# Shaping a minibinder against a Nocardioides NTF2 family protein

The starting design is an 86-residue helical minibinder that lies against a nuclear transport factor 2 (NTF2) family protein from Nocardioides, chiefly through the binder's helices 2 and 4. All structures and effects described here come from computing and comparing models, and none is measured.

Target sequence, possibly one domain of the protein: MAKSVAERHEIVERYLGLVASGTAAQIMELYAAEPTLEDPVGSAPRVGRAAVEEFYESIQDLETETTLREFHGSGDNAAAFAFDVVTKTGDLSVAVSAIEVMEFDDAGKITHMRAYWHADTDMTMS

Starting binder sequence: MFEELLKEFLEFLDNKNPGNLLDAAVIFLQRGLEMLEDLSVEELKERKKESKEVAKEKAKSDKAKRLALRAIDVVFDHAIEKAKKQ

Predicted starting complex, target first:
Amino acid sequence: MAKSVAERHEIVERYLGLVASGTAAQIMELYAAEPTLEDPVGSAPRVGRAAVEEFYESIQDLETETTLREFHGSGDNAAAFAFDVVTKTGDLSVAVSAIEVMEFDDAGKITHMRAYWHADTDMTMS
Amino acid sequence: MFEELLKEFLEFLDNKNPGNLLDAAVIFLQRGLEMLEDLSVEELKERKKESKEVAKEKAKSDKAKRLALRAIDVVFDHAIEKAKKQ
Repeated sequence: MAKSVAERHEIVERYLGLVASGTAAQIMELYAAEPTLEDPVGSAPRVGRAAVEEFYESIQDLETETTLREFHGSGDNAAAFAFDVVTKTGDLSVAVSAIEVMEFDDAGKITHMRAYWHADTDMTMS
Repeated sequence: MFEELLKEFLEFLDNKNPGNLLDAAVIFLQRGLEMLEDLSVEELKERKKESKEVAKEKAKSDKAKRLALRAIDVVFDHAIEKAKKQ
């Protein structure tokens, strides 16, 4: 049986918390056995747990804050949400604002993640 | 040293299979600011101009050029402000 919309919302909140302060290994606990990740959409997809974990390993040591701005669940197995990621290093920061779509299996594991954003408009460096 | 960091960043931006862009941007800004320490405001302004010319010459796409020029502005403007306060 698929997870409810409320349960998917909780998974997304946990996901964003882990992006901010967790490890790649903790994030991967939320992913299915054969996941895909596109971030941003338009770049080459990452296929399989190793490739997806590598993506999160690249950011796990960054000083990051995340904010969930809007959430919508759809059908039995999907969610779309808007969020911000702000990373700081010394006096500098990099911020990304994105919309992300996730698909889940019946156990609530993420099977596909796609993030929509463009560096020209949605990445701020300061 | 800074020029090599910039060339590596440009190569990343021109890669058809880019890695994590957030990470690459953070590394460029962090390492760039460290490499620009102890330069005078005048030296920094000269290096900023040279770096922008490198980006215009070496970037293989308008997209890579735009992002690199923005990153150069950010890192040099921070370095210049720090140098003015010393």

Helix 2 rests L21, L22, A25, V26, L29 and L33 on a largely nonpolar surface formed by target T87, T89, L92, V94, W117, M123 and M125. Just before that helix, binder N20 meets target F55 and I59, and N17 touches target A44. On helix 4, R66 forms a salt bridge with target D120, and R70 hydrogen-bonds to the backbone of target A119 and M123. Further along, A71, V74 and H78 cover target M125, S126 and L92.

Each design is made from the best one so far, called the incumbent, and compared with it. Substitutions always refer to the binder.

## The central strands and their neighboring loops

Predicted binding by the L22Y+D23E+L67V design resembles that of the incumbent. Where L22 touches only target V94, the tyrosine also reaches V85, T87 and V96 and makes hydrogen bonds. E23 stays against target S58, and V67 settles against target A119 and D120. Meanwhile, binder L21 and R70 lose contacts with target M123, and R70 also leaves M125. Gains and losses may cancel, and the starting design remains the incumbent.

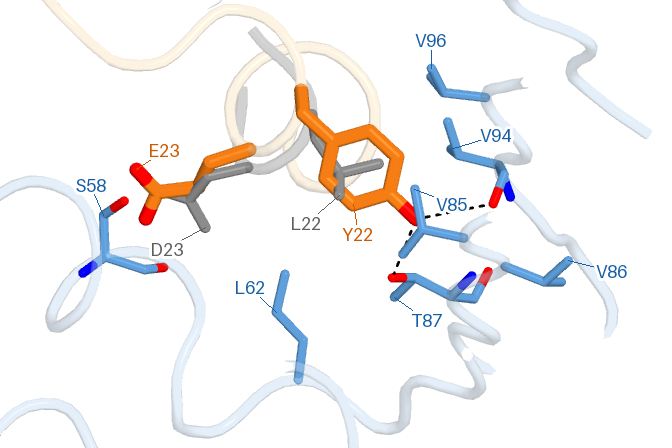
L22Y and D23E near target S58, T87, V94 and V96, with old side chains in gray, new ones in orange and target residues in blue. These views use one predicted model apiece and draw its polar contacts as dashes; only those that persist from model to model count as bonds in the text.

With the incumbent as the baseline, L67D sharply lowers predicted affinity. The leucine only grazes target A119, M123 and M125, but the aspartate puts a negative charge close to target D120. Contacts of helix 2 with target W117 and V94 also disappear. Since uncharged valine is accommodated here in the previous design, charge repulsion is a likelier cause than the loss of leucine. The substitution is discarded.

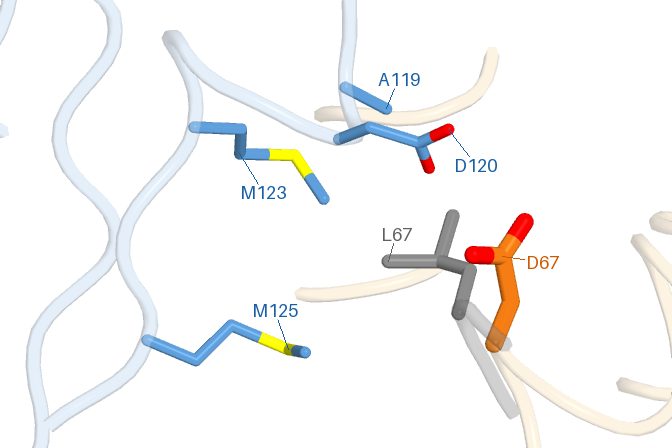
L67D beside target A119, D120, M123 and M125.

The next design models N20E, which appears to impair binding. The asparagine lies against target F55 and I59. Glutamate gives up that packing for a salt bridge with target R46, which also brings it near the like charge of target E54. The ion pair probably fails to repay the lost packing and added repulsion, so N20 stays.

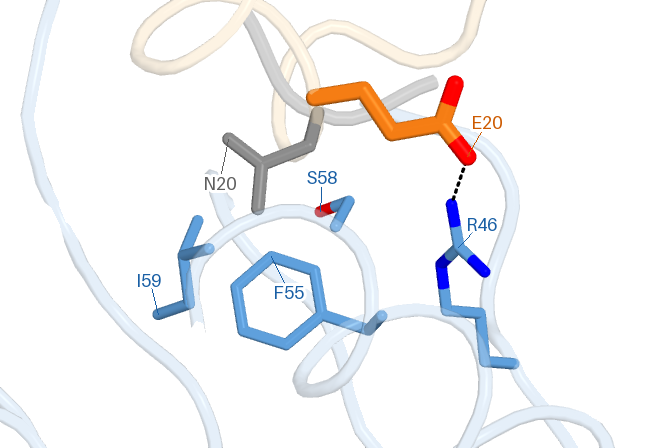
N20E with target R46, F55, S58 and I59.

L21W+D23H+V26W is predicted to destabilize the complex. W21 keeps target M123 but trades W117 for A119. W26 leaves target V94, reaches L62 and hydrogen-bonds to T87 and the K88 backbone, while H23 bonds to the backbone of target S58. Binder N20 and A25 lose their contacts with target F55 and M123, respectively. The bulky rings may disturb the seating of helix 2, although no substitution can be blamed individually. None is kept.

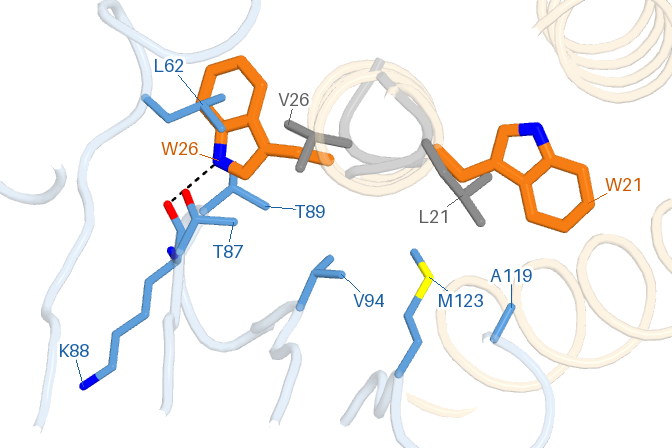
V26W and L21W among target L62, T87, T89, V94, A119 and M123.

With G19K+L22K+R70A, the modeled association deteriorates severely. K19, like the glycine, scarcely reaches target R46. K22 lies on target V94 and V96, placing a charged side chain on nonpolar ground. A70 loses the arginine's hydrogen bonds to the target backbone at A119 and M123, along with most of its contact with M125. Either of these last two changes could be costly, and the incumbent stands.

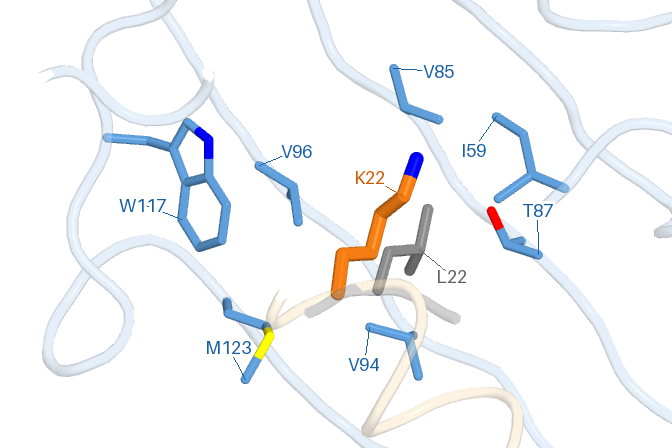
L22K with target V85, T87, V94, V96 and W117.

## The loop around target D91 and the adjoining strands

With L33Q, the binder may well bind the target more avidly, according to the prediction. Glutamine preserves the leucine's contact with target L92 and adds hydrogen bonds to the backbone of target T89 and D91. Nearby, binder L29 and V74 gain contact with target L92, and H78 gains a hydrogen bond to target D91. Glutamine plausibly suits this boundary because its methylene groups can pack while its amide pairs with the loop backbone. L33Q is carried forward in the new incumbent.

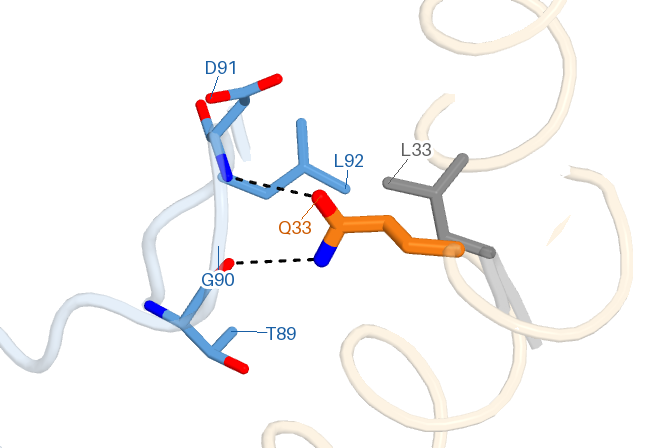
L33Q beside target T89, G90, D91 and L92.

Computed binding by the N17G+R70M+H78F design trails far behind that of the incumbent. G17 loses an already faint contact with target A44. Methionine cannot make the side-chain hydrogen bonds that R70 directs at the target backbone, and it only brushes target M123 and M125. F78 still rests on target D91 and L92 but lacks the histidine's hydrogen bond. Both designs that replace R70 fare very poorly, which suggests that it matters, though neither isolates it. These substitutions are dropped.

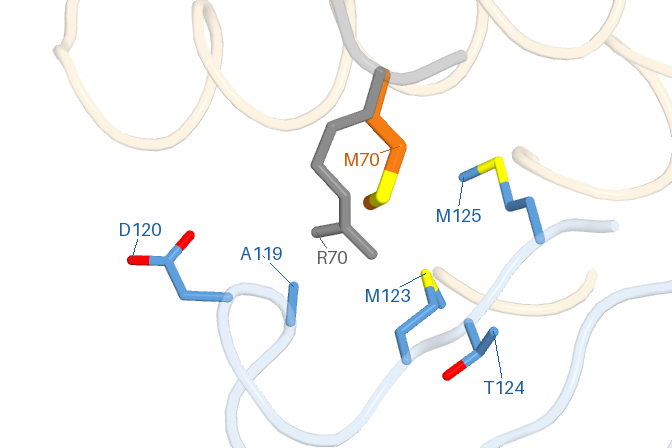
R70M with target A119, D120, M123, T124 and M125.

Relative to the incumbent, N17Q+L21V+V74H greatly lowers expected affinity. Q17 and H74 gain hydrogen bonds to the backbone of target A44 and S126, respectively. However, the shorter V21 no longer reaches target W117, binder A25 loses target V94 and M123, and R70 comes away from target M125. New bonds at the margins apparently cannot make up for looser packing in the center, and the incumbent is unchanged.

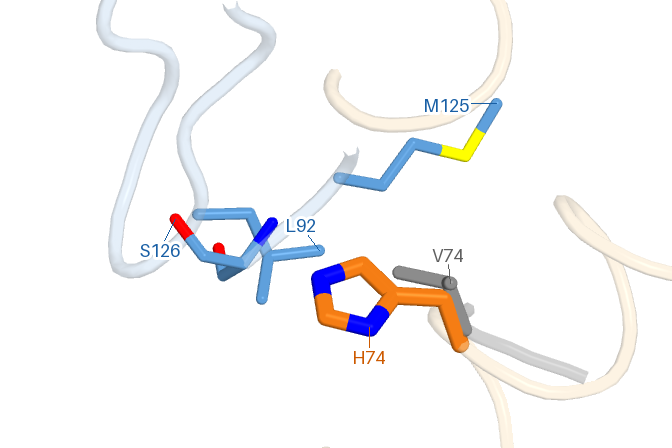
V74H against target L92, M125 and S126.

## Along helix 2 and the loop before it

In the model, N17D+D23A+Q30G appears to enhance binding. D17 rests more fully on target A44 than the asparagine does, A23 keeps the aspartate's contact with target S58, and G30 is only marginally in touch with target T89, as Q30 is. These small differences do not explain the gain, and it cannot be assigned to any one substitution. All three join L33Q in the new incumbent.

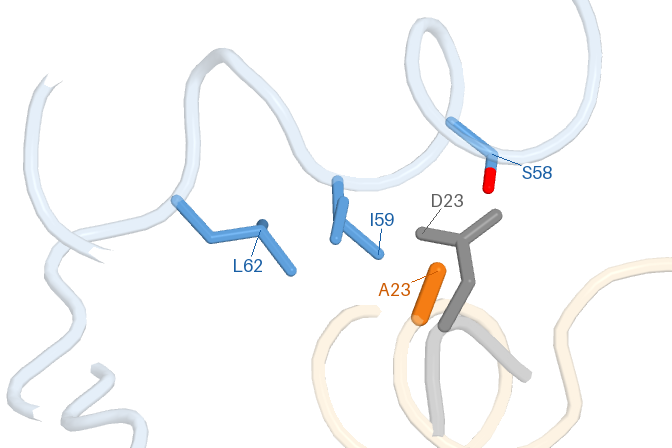
D23A near target S58, I59 and L62.

A25V leaves the predicted stability of the complex about the same. The alanine touches target V94, and valine extends this contact to M123 and M125. At the same time, binder L21 loses target M123 and V74 loses target S126. The larger side chain seems to redistribute the packing without improving it, so A25 is retained.

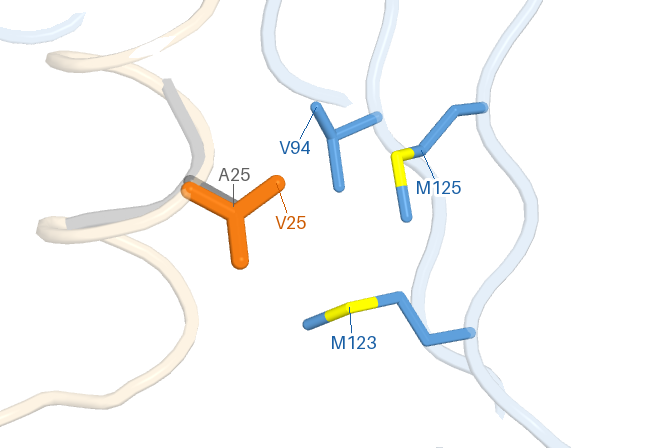
A25V facing target V94, M123 and M125.

## Binder surfaces away from the target

With E11R, the modeled association seems to hold. Neither side chain at this helix 1 position makes a lasting contact with the target, which probably explains why even a charge reversal has so little effect. The incumbent keeps E11.

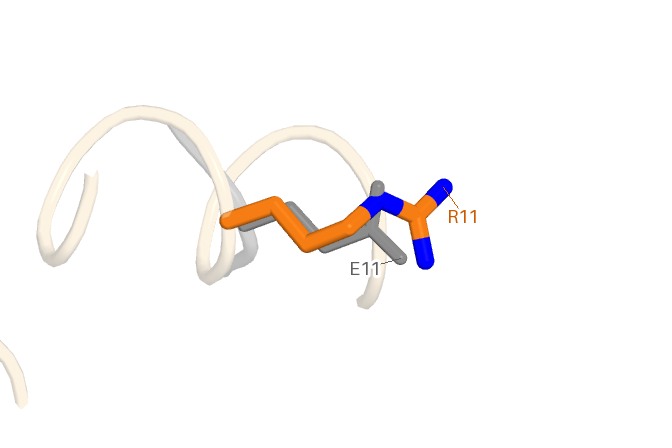
E11R, with no target residue close enough to be drawn.

With M35L, the binder is expected to bind much as before. Although position 35 belongs to helix 2, neither methionine nor leucine engages the target from there. The exchange preserves nonpolar character and is not adopted.

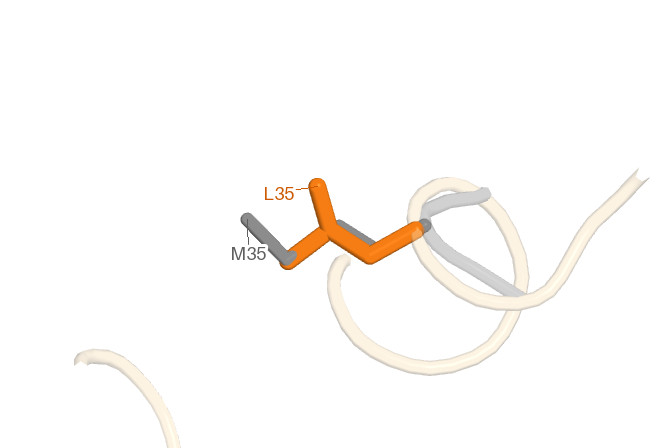
M35L, with no target residue near enough to appear.

Predicted binding by the S40T design is close to that of the incumbent. Threonine adds a methyl group in a binder loop that has no steady contact with the target from this position, before or after the change. S40 stays.

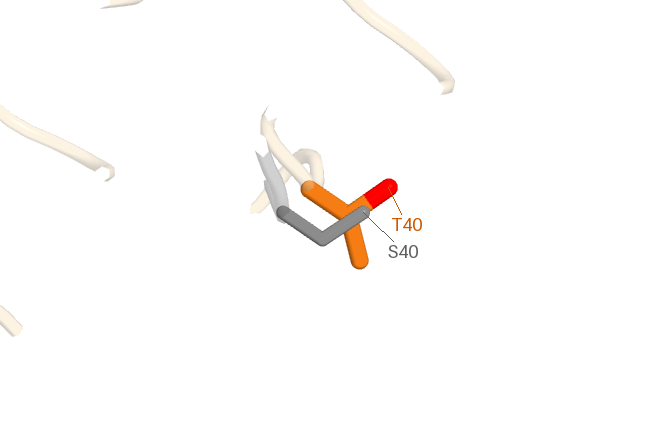
S40T, shown without target residues because none lies close by.

Against the same incumbent, L5H+E8D+V54I keeps computed affinity near baseline. Positions 5 and 8 lie in helix 1 and position 54 in helix 3, all clear of the target in both designs. None is carried forward. The comparison concerns the interface and says little about how well the binder would fold alone.

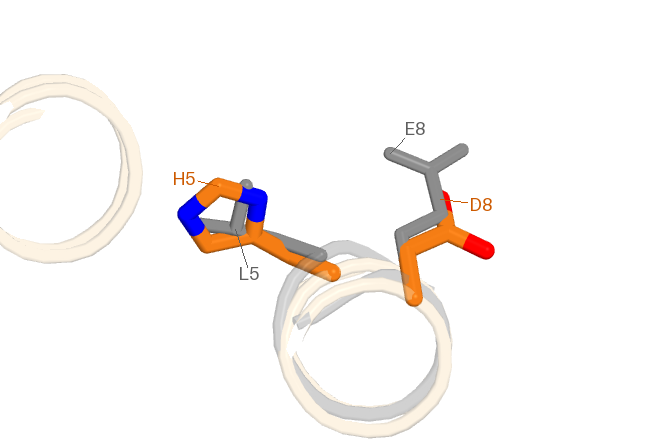
L5H and E8D, with no target residue close enough to be shown.

## The rim of the interface

Modeling A23R appears to leave binding essentially unaffected. Arginine keeps the alanine's contact with target S58 and adds a hydrogen bond to that residue's backbone. A bond at the rim must compete with water, which may be why it brings no clear benefit. A23 is retained.

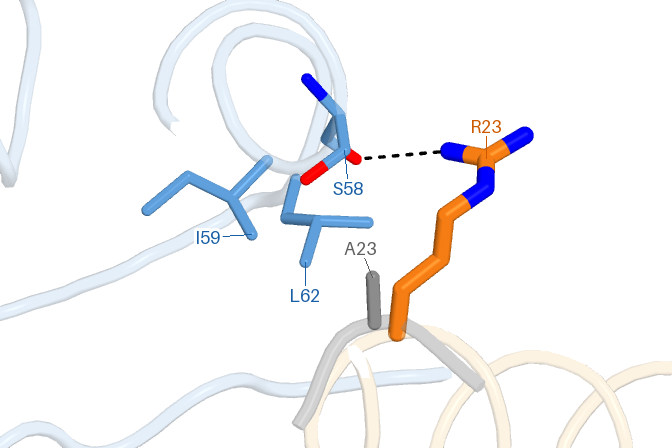
A23R near target S58, I59 and L62.

K82N is predicted to leave the complex about as stable as before. The lysine on helix 4 forms a salt bridge with target D91, whereas the shorter, neutral asparagine hardly reaches it. The bridge thus seems to contribute little, and the incumbent remains in place.

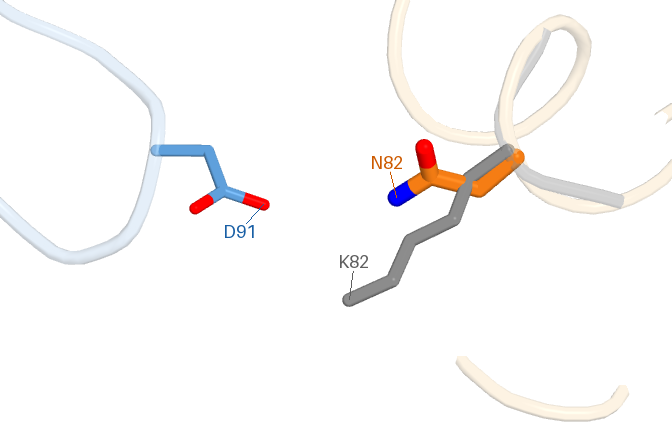
K82N beside target D91.

With D17E, the computed association seems to stay level. Glutamate preserves the negative charge, but the aspartate's packing against target A44 dwindles to a light touch. Close contact there appears dispensable, and D17 stays.

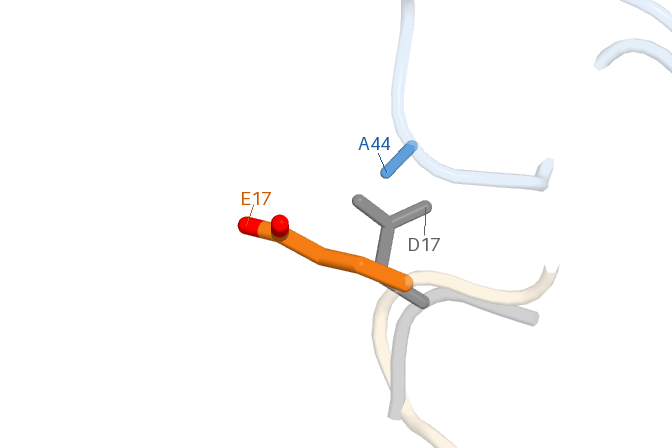
D17E beside target A44.

With K82Q, the binder may well bind just as before in the prediction. Glutamine is longer than asparagine, yet it too replaces the salt bridge with only a glancing contact with target D91. Both neutral amides are tolerated, which supports a minor role for this charge pair. The incumbent keeps K82.

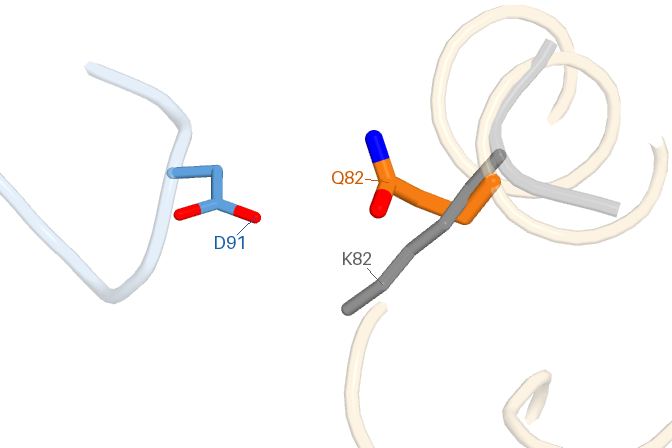
K82Q beside target D91.

## What the target wants from a binder

The best design carries N17D+D23A+Q30G+L33Q. It is predicted to bind better than the starting design, and its interface is modeled with confidence.

Final binder sequence: MFEELLKEFLEFLDNKDPGNLLAAAVIFLGRGQEMLEDLSVEELKERKKESKEVAKEKAKSDKAKRLALRAIDVVFDHAIEKAKKQ

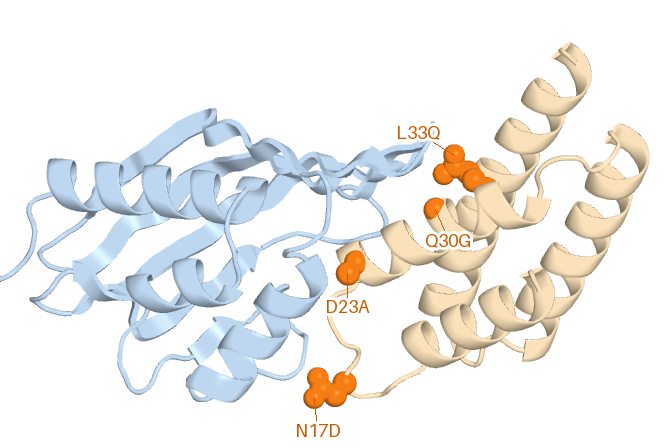
The whole final complex, with the target in pale blue, the binder in pale orange and side chains that differ from the start as orange spheres.

The predictions favor a nonpolar center in which binder L21, L22, A25, V26 and L29 cover target W117, M123, V94, T87 and M125, with L67, A71 and V74 closing around M125. There appears to be room for tyrosine at 22 or valine at 25, but neither brings a net gain. Designs with tryptophans at 21 and 26, valine at 21, lysine at 22 or histidine at 74 fare worse, although each includes other changes.

Around that center, the predictions favor polar side chains that pack as well as hydrogen-bond. The clearest case is Q33, which lies on target L92 and bonds to the backbone of T89 and D91. Binder N20 is worth keeping against target F55, I59 and S58. So, on less direct evidence, are R70 against the backbone of target A119 and M123, and H78 against target D91. The salt bridge from binder R66 to target D120 persists but is never tested, and D17, A23 and G30 are supported only as a group.

The models argue most directly against an acidic residue at binder position 67, beside target D120, or at position 20, near target E54. They are largely indifferent to the salt bridge from position 82 and to the substitutions tried away from the interface. Added hydrogen bonds and ion pairs appear not to pay when they come at the expense of existing packing.